Student: A tryptophan on a strand, next to a helix bearing two aspartates, marks this site on a Fis family transcriptional regulator from Gammaproteobacteria.

The target is: MRKNDKKLDNSIRIQLTEVCDYALDHTQGFLWLTHTVDYKRFPNSLAVRCVFTADSLAAAIQETPLNQLIKDKLSTAGINIQFTQIQYTPEKIN

The starting nanobody is: QLQLVESGGGLVQAGGSMRLSCAASRNVEFFYVGWHRQAPGKQRELVAKILGDSTDYADSVKGRFTISRDNTKNTVYLQMNSLKVEDTAVYYCAAELRGRYRDYWGQGTQVTVSS

Folding the sequences together gives this model.
Amino acid sequence: MRKNDKKLDNSIRIQLTEVCDYALDHTQGFLWLTHTVDYKRFPNSLAVRCVFTADSLAAAIQETPLNQLIKDKLSTAGINIQFTQIQYTPEKIN
Amino acid sequence: QLQLVESGGGLVQAGGSMRLSCAASRNVEFFYVGWHRQAPGKQRELVAKILGDSTDYADSVKGRFTISRDNTKNTVYLQMNSLKVEDTAVYYCAAELRGRYRDYWGQGTQVTVSS
């Protein structure tokens, strides 16, 4: 990982940590989130996956309760993404 | 927000047993929950961790320590058997959400193993 990529990754992690802290307390059905990124195609390659309970997933997909918060938090670090880069999924067994 | 409170530490003779408890303020099923320890002058080290039914242990405690959980009490336990003087440390409970963004830590509980 290049020096600048590590710096960007740390920035992403700081902002998404704040999203997790909010969601654990305020977002029904939220379990955890993760991100993937290919720094050769950044920022368009940044994908955020929000994991919800099966019971709450349909509502989460419809209402996208974390989309604006994620976009706003990443924007404070100079990282601008589209809502299409945020996905809502159920828990997977792995 | 997640809070963790350790209990069960104290003084025990070598060869003895002790069980530590880590009470969580919410369900931790989707967290990696682990026990770490720090002896004076040493770096903090992972002792055991649990996620779902999967457990992992440091080599120095394998066969002697068992991590387990009771989801009805939001509590994770560390059963410590065949204790050695080298196990003397402050034991910390830690939890990490599966995305690995933030660790939550308890205040620690002292375990002292006397010869």

How do they meet?

Tutor: Every structure and change in binding here is predicted rather than measured. Numbering is sequential, without an antibody scheme. In the binder's CDR3, Leu97 and Arg98 rest against that tryptophan, target Trp32, while Tyr101 lies between helix and strand, and Arg102 and Tyr104 engage target Asp21. CDR1 covers target Leu24 and Leu31.

Student: Would Phe30Leu/Tyr101Met hurt how this binder sticks?

Tutor: Yes, it's predicted to hurt badly. Binder Phe30 normally touches target Leu31, Trp32 and Glu91, while binder Tyr101 hydrogen-bonds to target His35. With both rings gone, no reliable pose emerges. The starting design remains the baseline, our best so far.

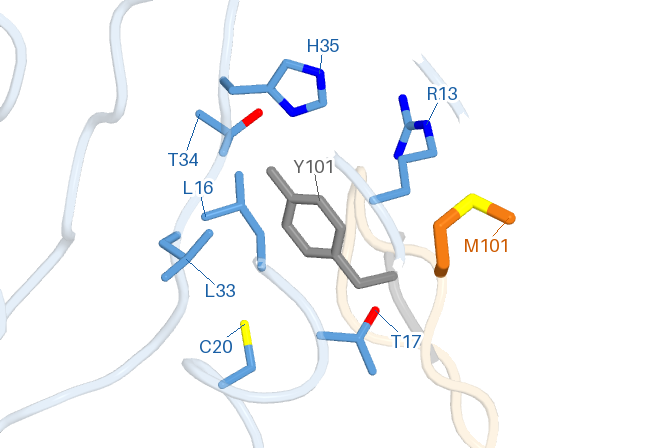
Tyr101Met is overlaid on the earlier pose, old side chain gray and new orange, with target residues including Thr17 and His35 blue. In every panel, a dashed line is a polar contact in that particular model; some don't hold up in repeat predictions, and the text doesn't count them.

Student: What's the effect of Tyr101Asn/Tyr104His?

Tutor: Negative, strongly so in the predictions. The binder's tyrosines hydrogen-bond to target His35 and Asp21, respectively. Both replacements are polar but shorter, so they may not reach those partners, and the binder's placement becomes uncertain.

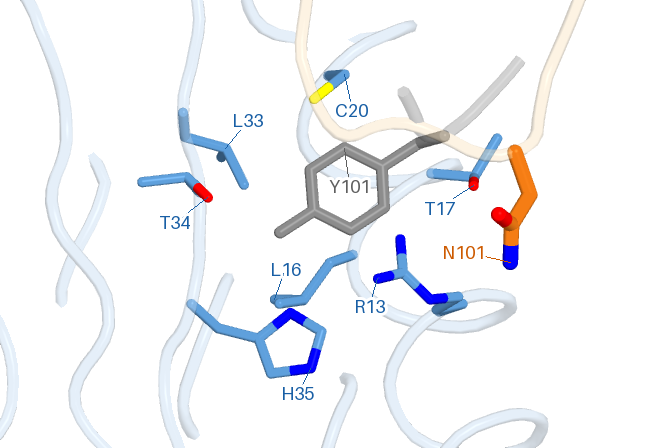
Tyr101Asn is overlaid on the earlier pose near target Thr17 and His35.

Student: Does Arg98Lys/Gly99Tyr/Arg100Tyr/Tyr104Leu improve complementarity?

Tutor: No, predicted binding worsens greatly, with no convincing complex. Binder Gly99 and Arg100 only graze target Arg13, and rings there may crowd the loop. Leucine at 104 also cannot supply the hydrogen bond to target Asp21.

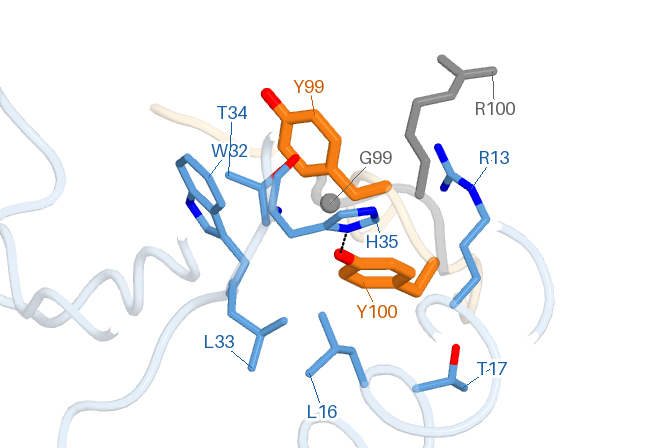
Arg100Tyr/Gly99Tyr appears with target Arg13, Trp32 and Leu33.

Student: Would Phe30Lys/Leu97Phe/Gly99Phe/Arg102Lys hurt?

Tutor: Yes, it should hurt severely. Binder Phe30 and Leu97 both lean on target Trp32, where added charge or bulk may fit poorly, and binder Arg102 forms a salt bridge with target Asp21. Without a dependable new pose, the blame can't be divided.

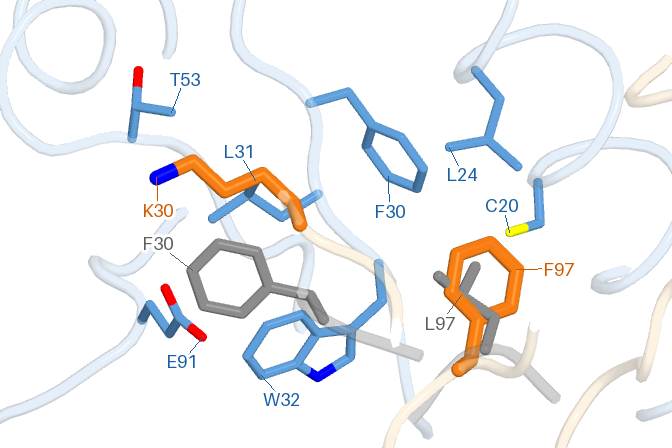
Leu97Phe/Phe30Lys appears with target Leu24, Trp32 and Glu91.

Student: What's the effect of Gly99Trp alone?

Tutor: Sharply negative for predicted binding. The glycine just brushes target Arg13, Trp32 and Leu33, yet tryptophan leaves the binder without a clear position. The loop probably needs glycine's small size or backbone freedom.

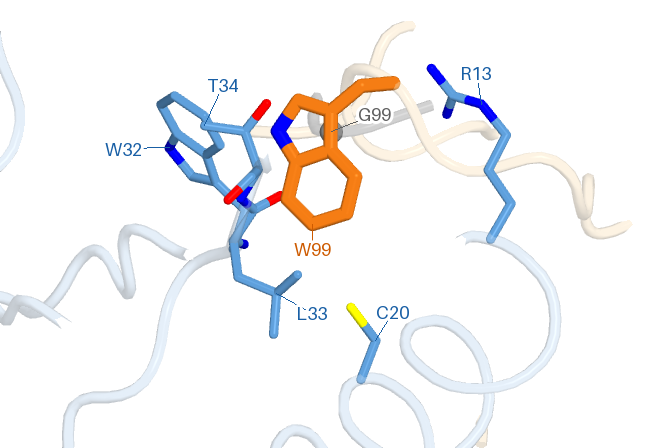
Gly99Trp is overlaid on the earlier pose near target Arg13, Trp32 and Leu33.

Student: Does Arg98Glu improve the fit?

Tutor: No, modelled binding is far worse. The arginine lies against target Trp32 and pairs with target Glu91. Reversing its charge plausibly turns attraction into repulsion, and no trustworthy pose remains.

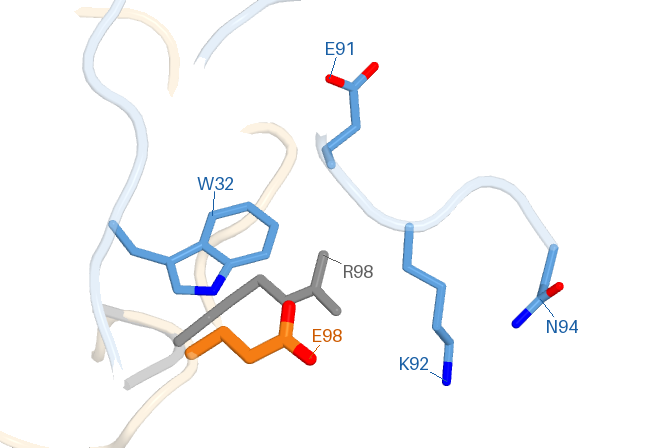
Arg98Glu appears with target Trp32 and Glu91.

Student: Would Arg98Lys alone hurt?

Tutor: No, it should help, actually. Lysine keeps both the packing against target Trp32 and the salt bridge to target Glu91. Those unchanged contacts don't explain the gain, but this becomes the baseline.

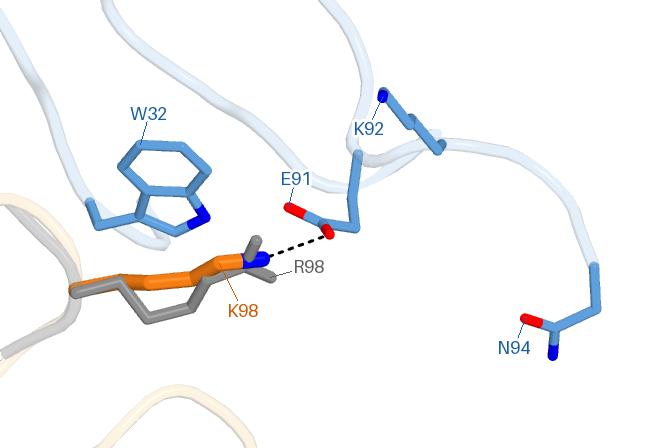
Arg98Lys appears with target Trp32 and Glu91.

Student: What's the effect of Phe31Trp/Leu51Glu/Leu97Thr/Arg100Lys?

Tutor: Positive, by prediction, and all four join the baseline. Binder Trp31 presses against target Leu24, which the previous baseline's phenylalanine only skims, and binder Lys100 gains a backbone hydrogen bond to target Arg13. The smaller Thr97 keeps target Leu24 and Trp32 but leaves Cys20. Position 51, in CDR2, makes no lasting contact either way.

Elsewhere, binder Lys98 loses its salt bridge and binder Tyr101 loses target Cys20. The broader ring and new hydrogen bond may outweigh those losses, but this round isolates no replacement.

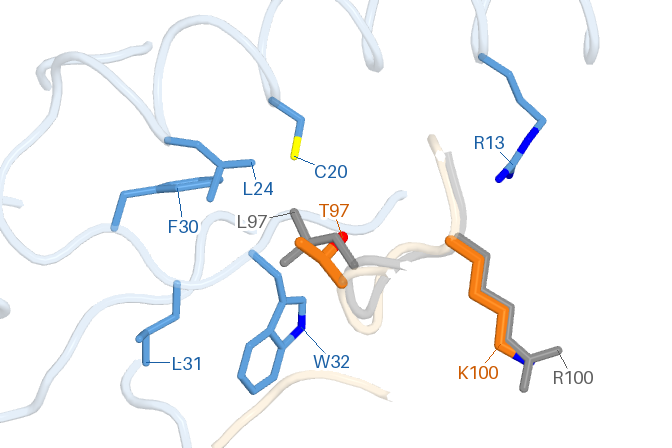
Leu97Thr/Arg100Lys appears with target Arg13, Cys20, Leu24 and Trp32.

Student: Does Trp31Ile/Tyr104Lys improve complementarity?

Tutor: No, expected binding falls steeply, and the pose is unresolved. This removes the ring covering target Leu24 and the hydroxyl bonded to target Asp21. Lysine could pair with aspartate in principle, but apparently that possibility doesn't rescue the combination.

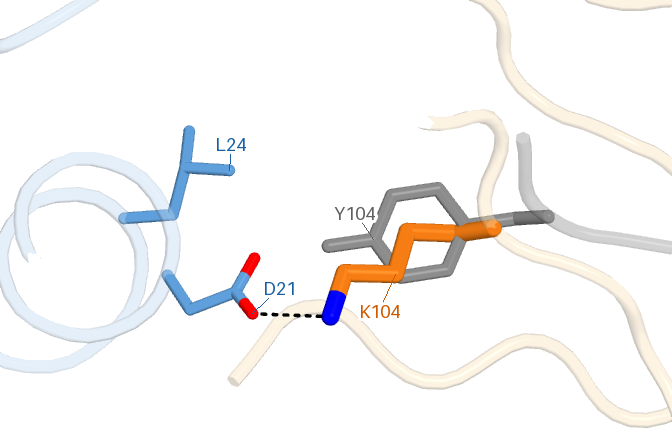
Tyr104Lys appears with target Asp21 and Leu24.

Student: Would Thr97Phe/Tyr101Phe hurt?

Tutor: Yes, a large loss is predicted, with no credible pose. Phenylalanine keeps the ring at binder position 101 but lacks the hydroxyl that probably bonds to target His35. At 97, it may also crowd target Leu24 and Trp32, so the hydroxyl's importance isn't established separately.

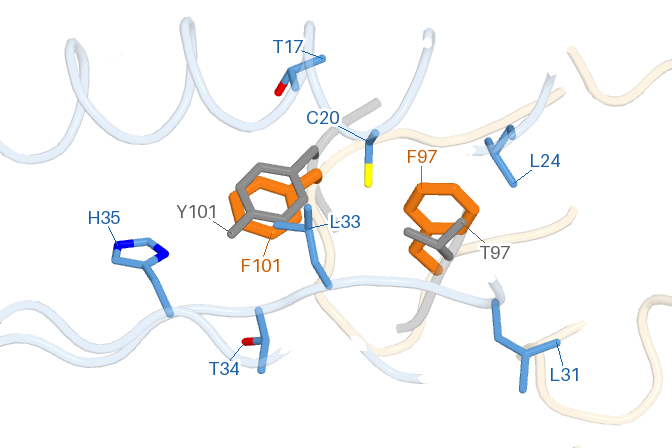
Tyr101Phe/Thr97Phe appears with target Thr17, Leu24 and His35.

Student: What's the effect of Val28Ile/Thr97Leu?

Tutor: Negative, by a wide computed margin. Binder Leu97 regains target Cys20, while position 28 still has no stable contact. However, binder Phe30 loses its packing against target Trp32, as does binder Arg102 against target Thr17. The extra bulk may shift the loops, so a locally fuller fit can cost contacts elsewhere.

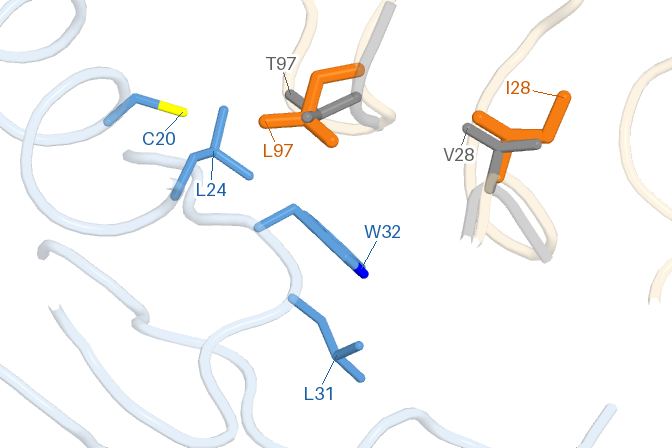
Thr97Leu/Val28Ile appears with target Cys20, Leu24 and Trp32.

Student: Does Phe30Tyr/Trp31Phe/Tyr32Val/Lys98Arg improve the fit?

Tutor: No, predicted binding worsens. Binder positions 30, 31 and 98 keep their partners, position 32 has no persistent contact, and binder Thr97 trades target Leu24 for Cys20. Smaller side chains in CDR1 might support the interface less well, though the contacts give no clear cause.

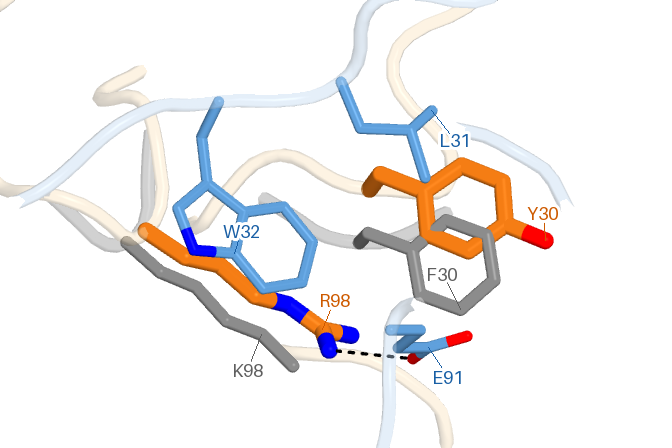
Phe30Tyr/Lys98Arg appears with target Leu31, Trp32 and Glu91.

Student: Would Thr97Phe/Tyr101Met hurt?

Tutor: Yes, it's expected to hurt greatly, and the binder can't be placed reliably. Methionine offers neither tyrosine's flat ring nor its hydroxyl near target His35, and phenylalanine may again be too large beside target Leu24 and Trp32.

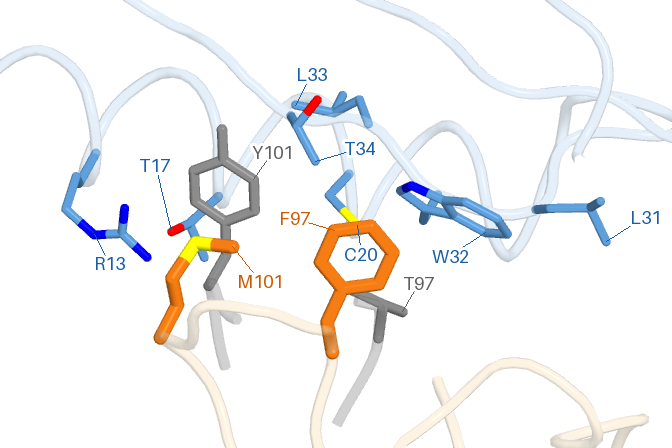
Tyr101Met/Thr97Phe is overlaid on the earlier pose near target Thr17, Cys20 and Trp32.

Student: What's the effect of Phe30Tyr/Asp103Thr?

Tutor: Positive in the predictions, so both enter the baseline. Binder Tyr30 keeps target Leu31, Trp32 and Glu91, a partly polar patch that may suit its hydroxyl. Binder position 103 has no regular partner before or after, but removing its negative charge could ease the approach to the target's acidic helix. Either replacement could be responsible.

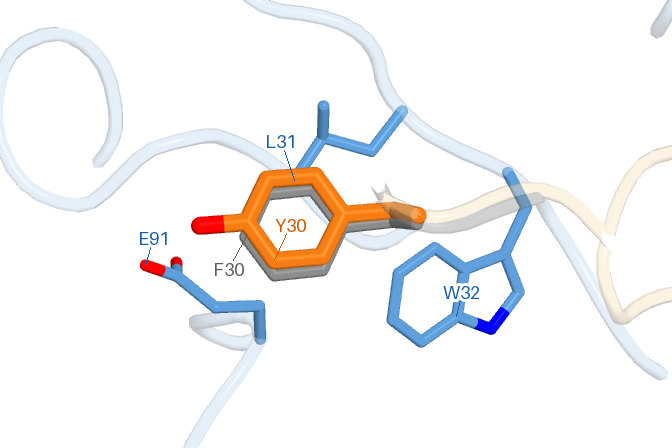
Phe30Tyr appears with target Leu31, Trp32 and Glu91.

Student: Does Tyr101Thr improve complementarity?

Tutor: No, computed binding is much worse, with no settled pose. The tyrosine touches target Arg13, Leu16 and Thr17 on the helix and Leu33, Thr34 and His35 on the strand, hydrogen-bonding to that histidine's backbone and side chain. Threonine has a hydroxyl too, but is presumably too short to fill this space.

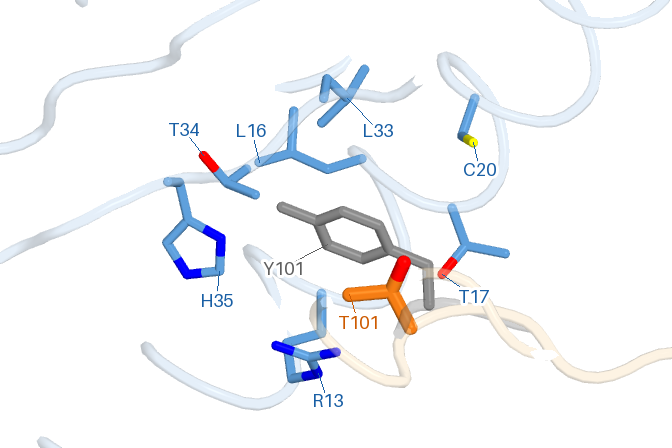
Tyr101Thr is overlaid on the earlier pose near target Leu16, Thr17 and His35.

Student: Would Gly99Leu/Lys100Glu/Tyr101Ile/Arg102Asn hurt?

Tutor: Yes, it's predicted to hurt severely. In the baseline, binder Gly99 and Lys100 both make backbone hydrogen bonds to target Arg13. This round alters that turn while removing the tyrosine and the charge paired with target Asp21. Any of these could explain why no clear complex emerges.

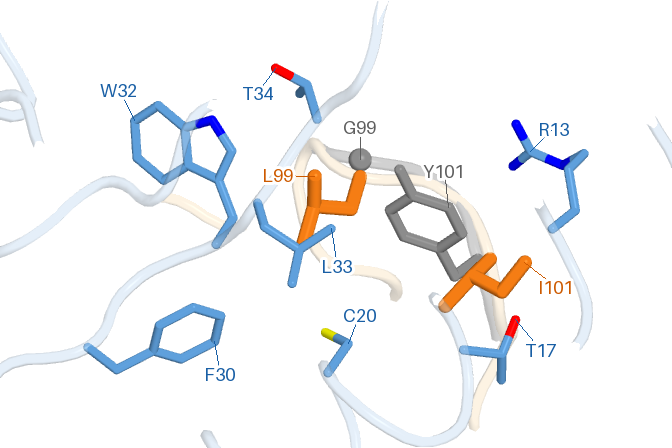
Tyr101Ile/Gly99Leu is overlaid on the earlier pose near target Arg13, Thr17 and Trp32.

Student: What's the effect of Trp31Phe/Asp53Gly/Thr97Pro/Lys100Pro?

Tutor: Strongly negative, as modelled. Binder Phe31 still meets target Leu24, and position 53 has no steady partner. But binder Pro97 only grazes target Cys20 and Trp32, and binder Pro100 loses the hydrogen bond to target Arg13. Proline restricts the backbone and lacks an amide hydrogen, which may disrupt this loop.

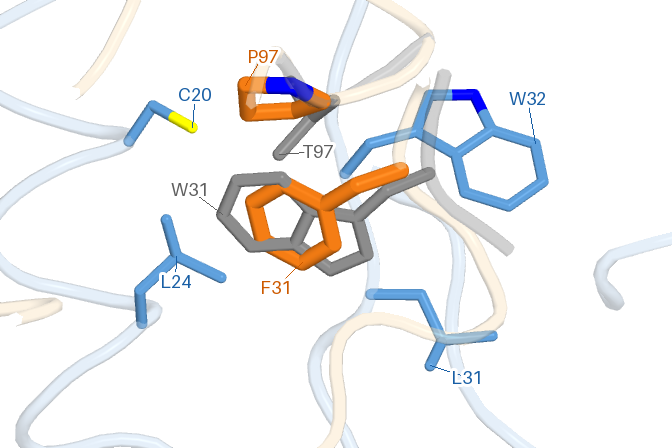
Thr97Pro/Trp31Phe appears with target Cys20, Leu24 and Trp32.

Student: Which design comes out best?

Tutor: The one carrying Phe30Tyr/Phe31Trp/Leu51Glu/Leu97Thr/Arg98Lys/Arg100Lys/Asp103Thr, which has a confidently modelled interface and is predicted to bind far better than the start.

Its sequence is: QLQLVESGGGLVQAGGSMRLSCAASRNVEYWYVGWHRQAPGKQRELVAKIEGDSTDYADSVKGRFTISRDNTKNTVYLQMNSLKVEDTAVYYCAAETKGKYRTYWGQGTQVTVSS

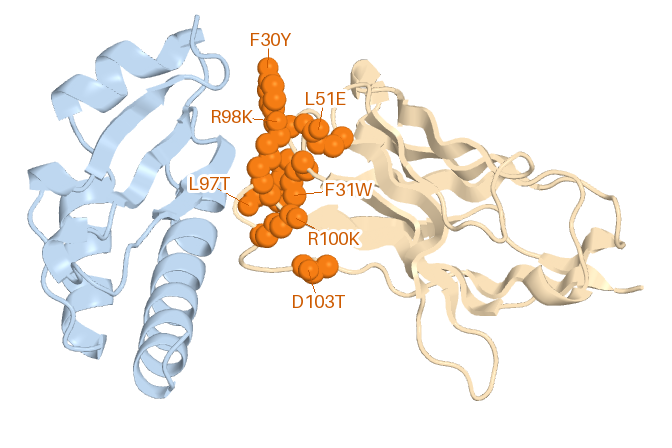
The final complex shows the target pale blue, the binder pale orange and the changed side chains as orange spheres.

Student: So what does this target want from a binder?

Tutor: The predictions favor tyrosine at binder position 101, between helix and strand, and glycine at 99, in a turn whose backbone bonds to target Arg13. At 98, beside target Trp32 and Glu91, they favor a positive side chain, preferably lysine. Single replacements support each of these.

Combined replacements suggest the rest: aromatic rings at binder positions 30 and 31 over target Trp32 and Leu24, a compact threonine at 97, and binder Arg102 and Tyr104 holding target Asp21. The predictions argue against replacing binder Tyr101, adding bulk at 99 or putting an acid at 98 and, less certainly, against phenylalanine at 97 or prolines at 97 and 100.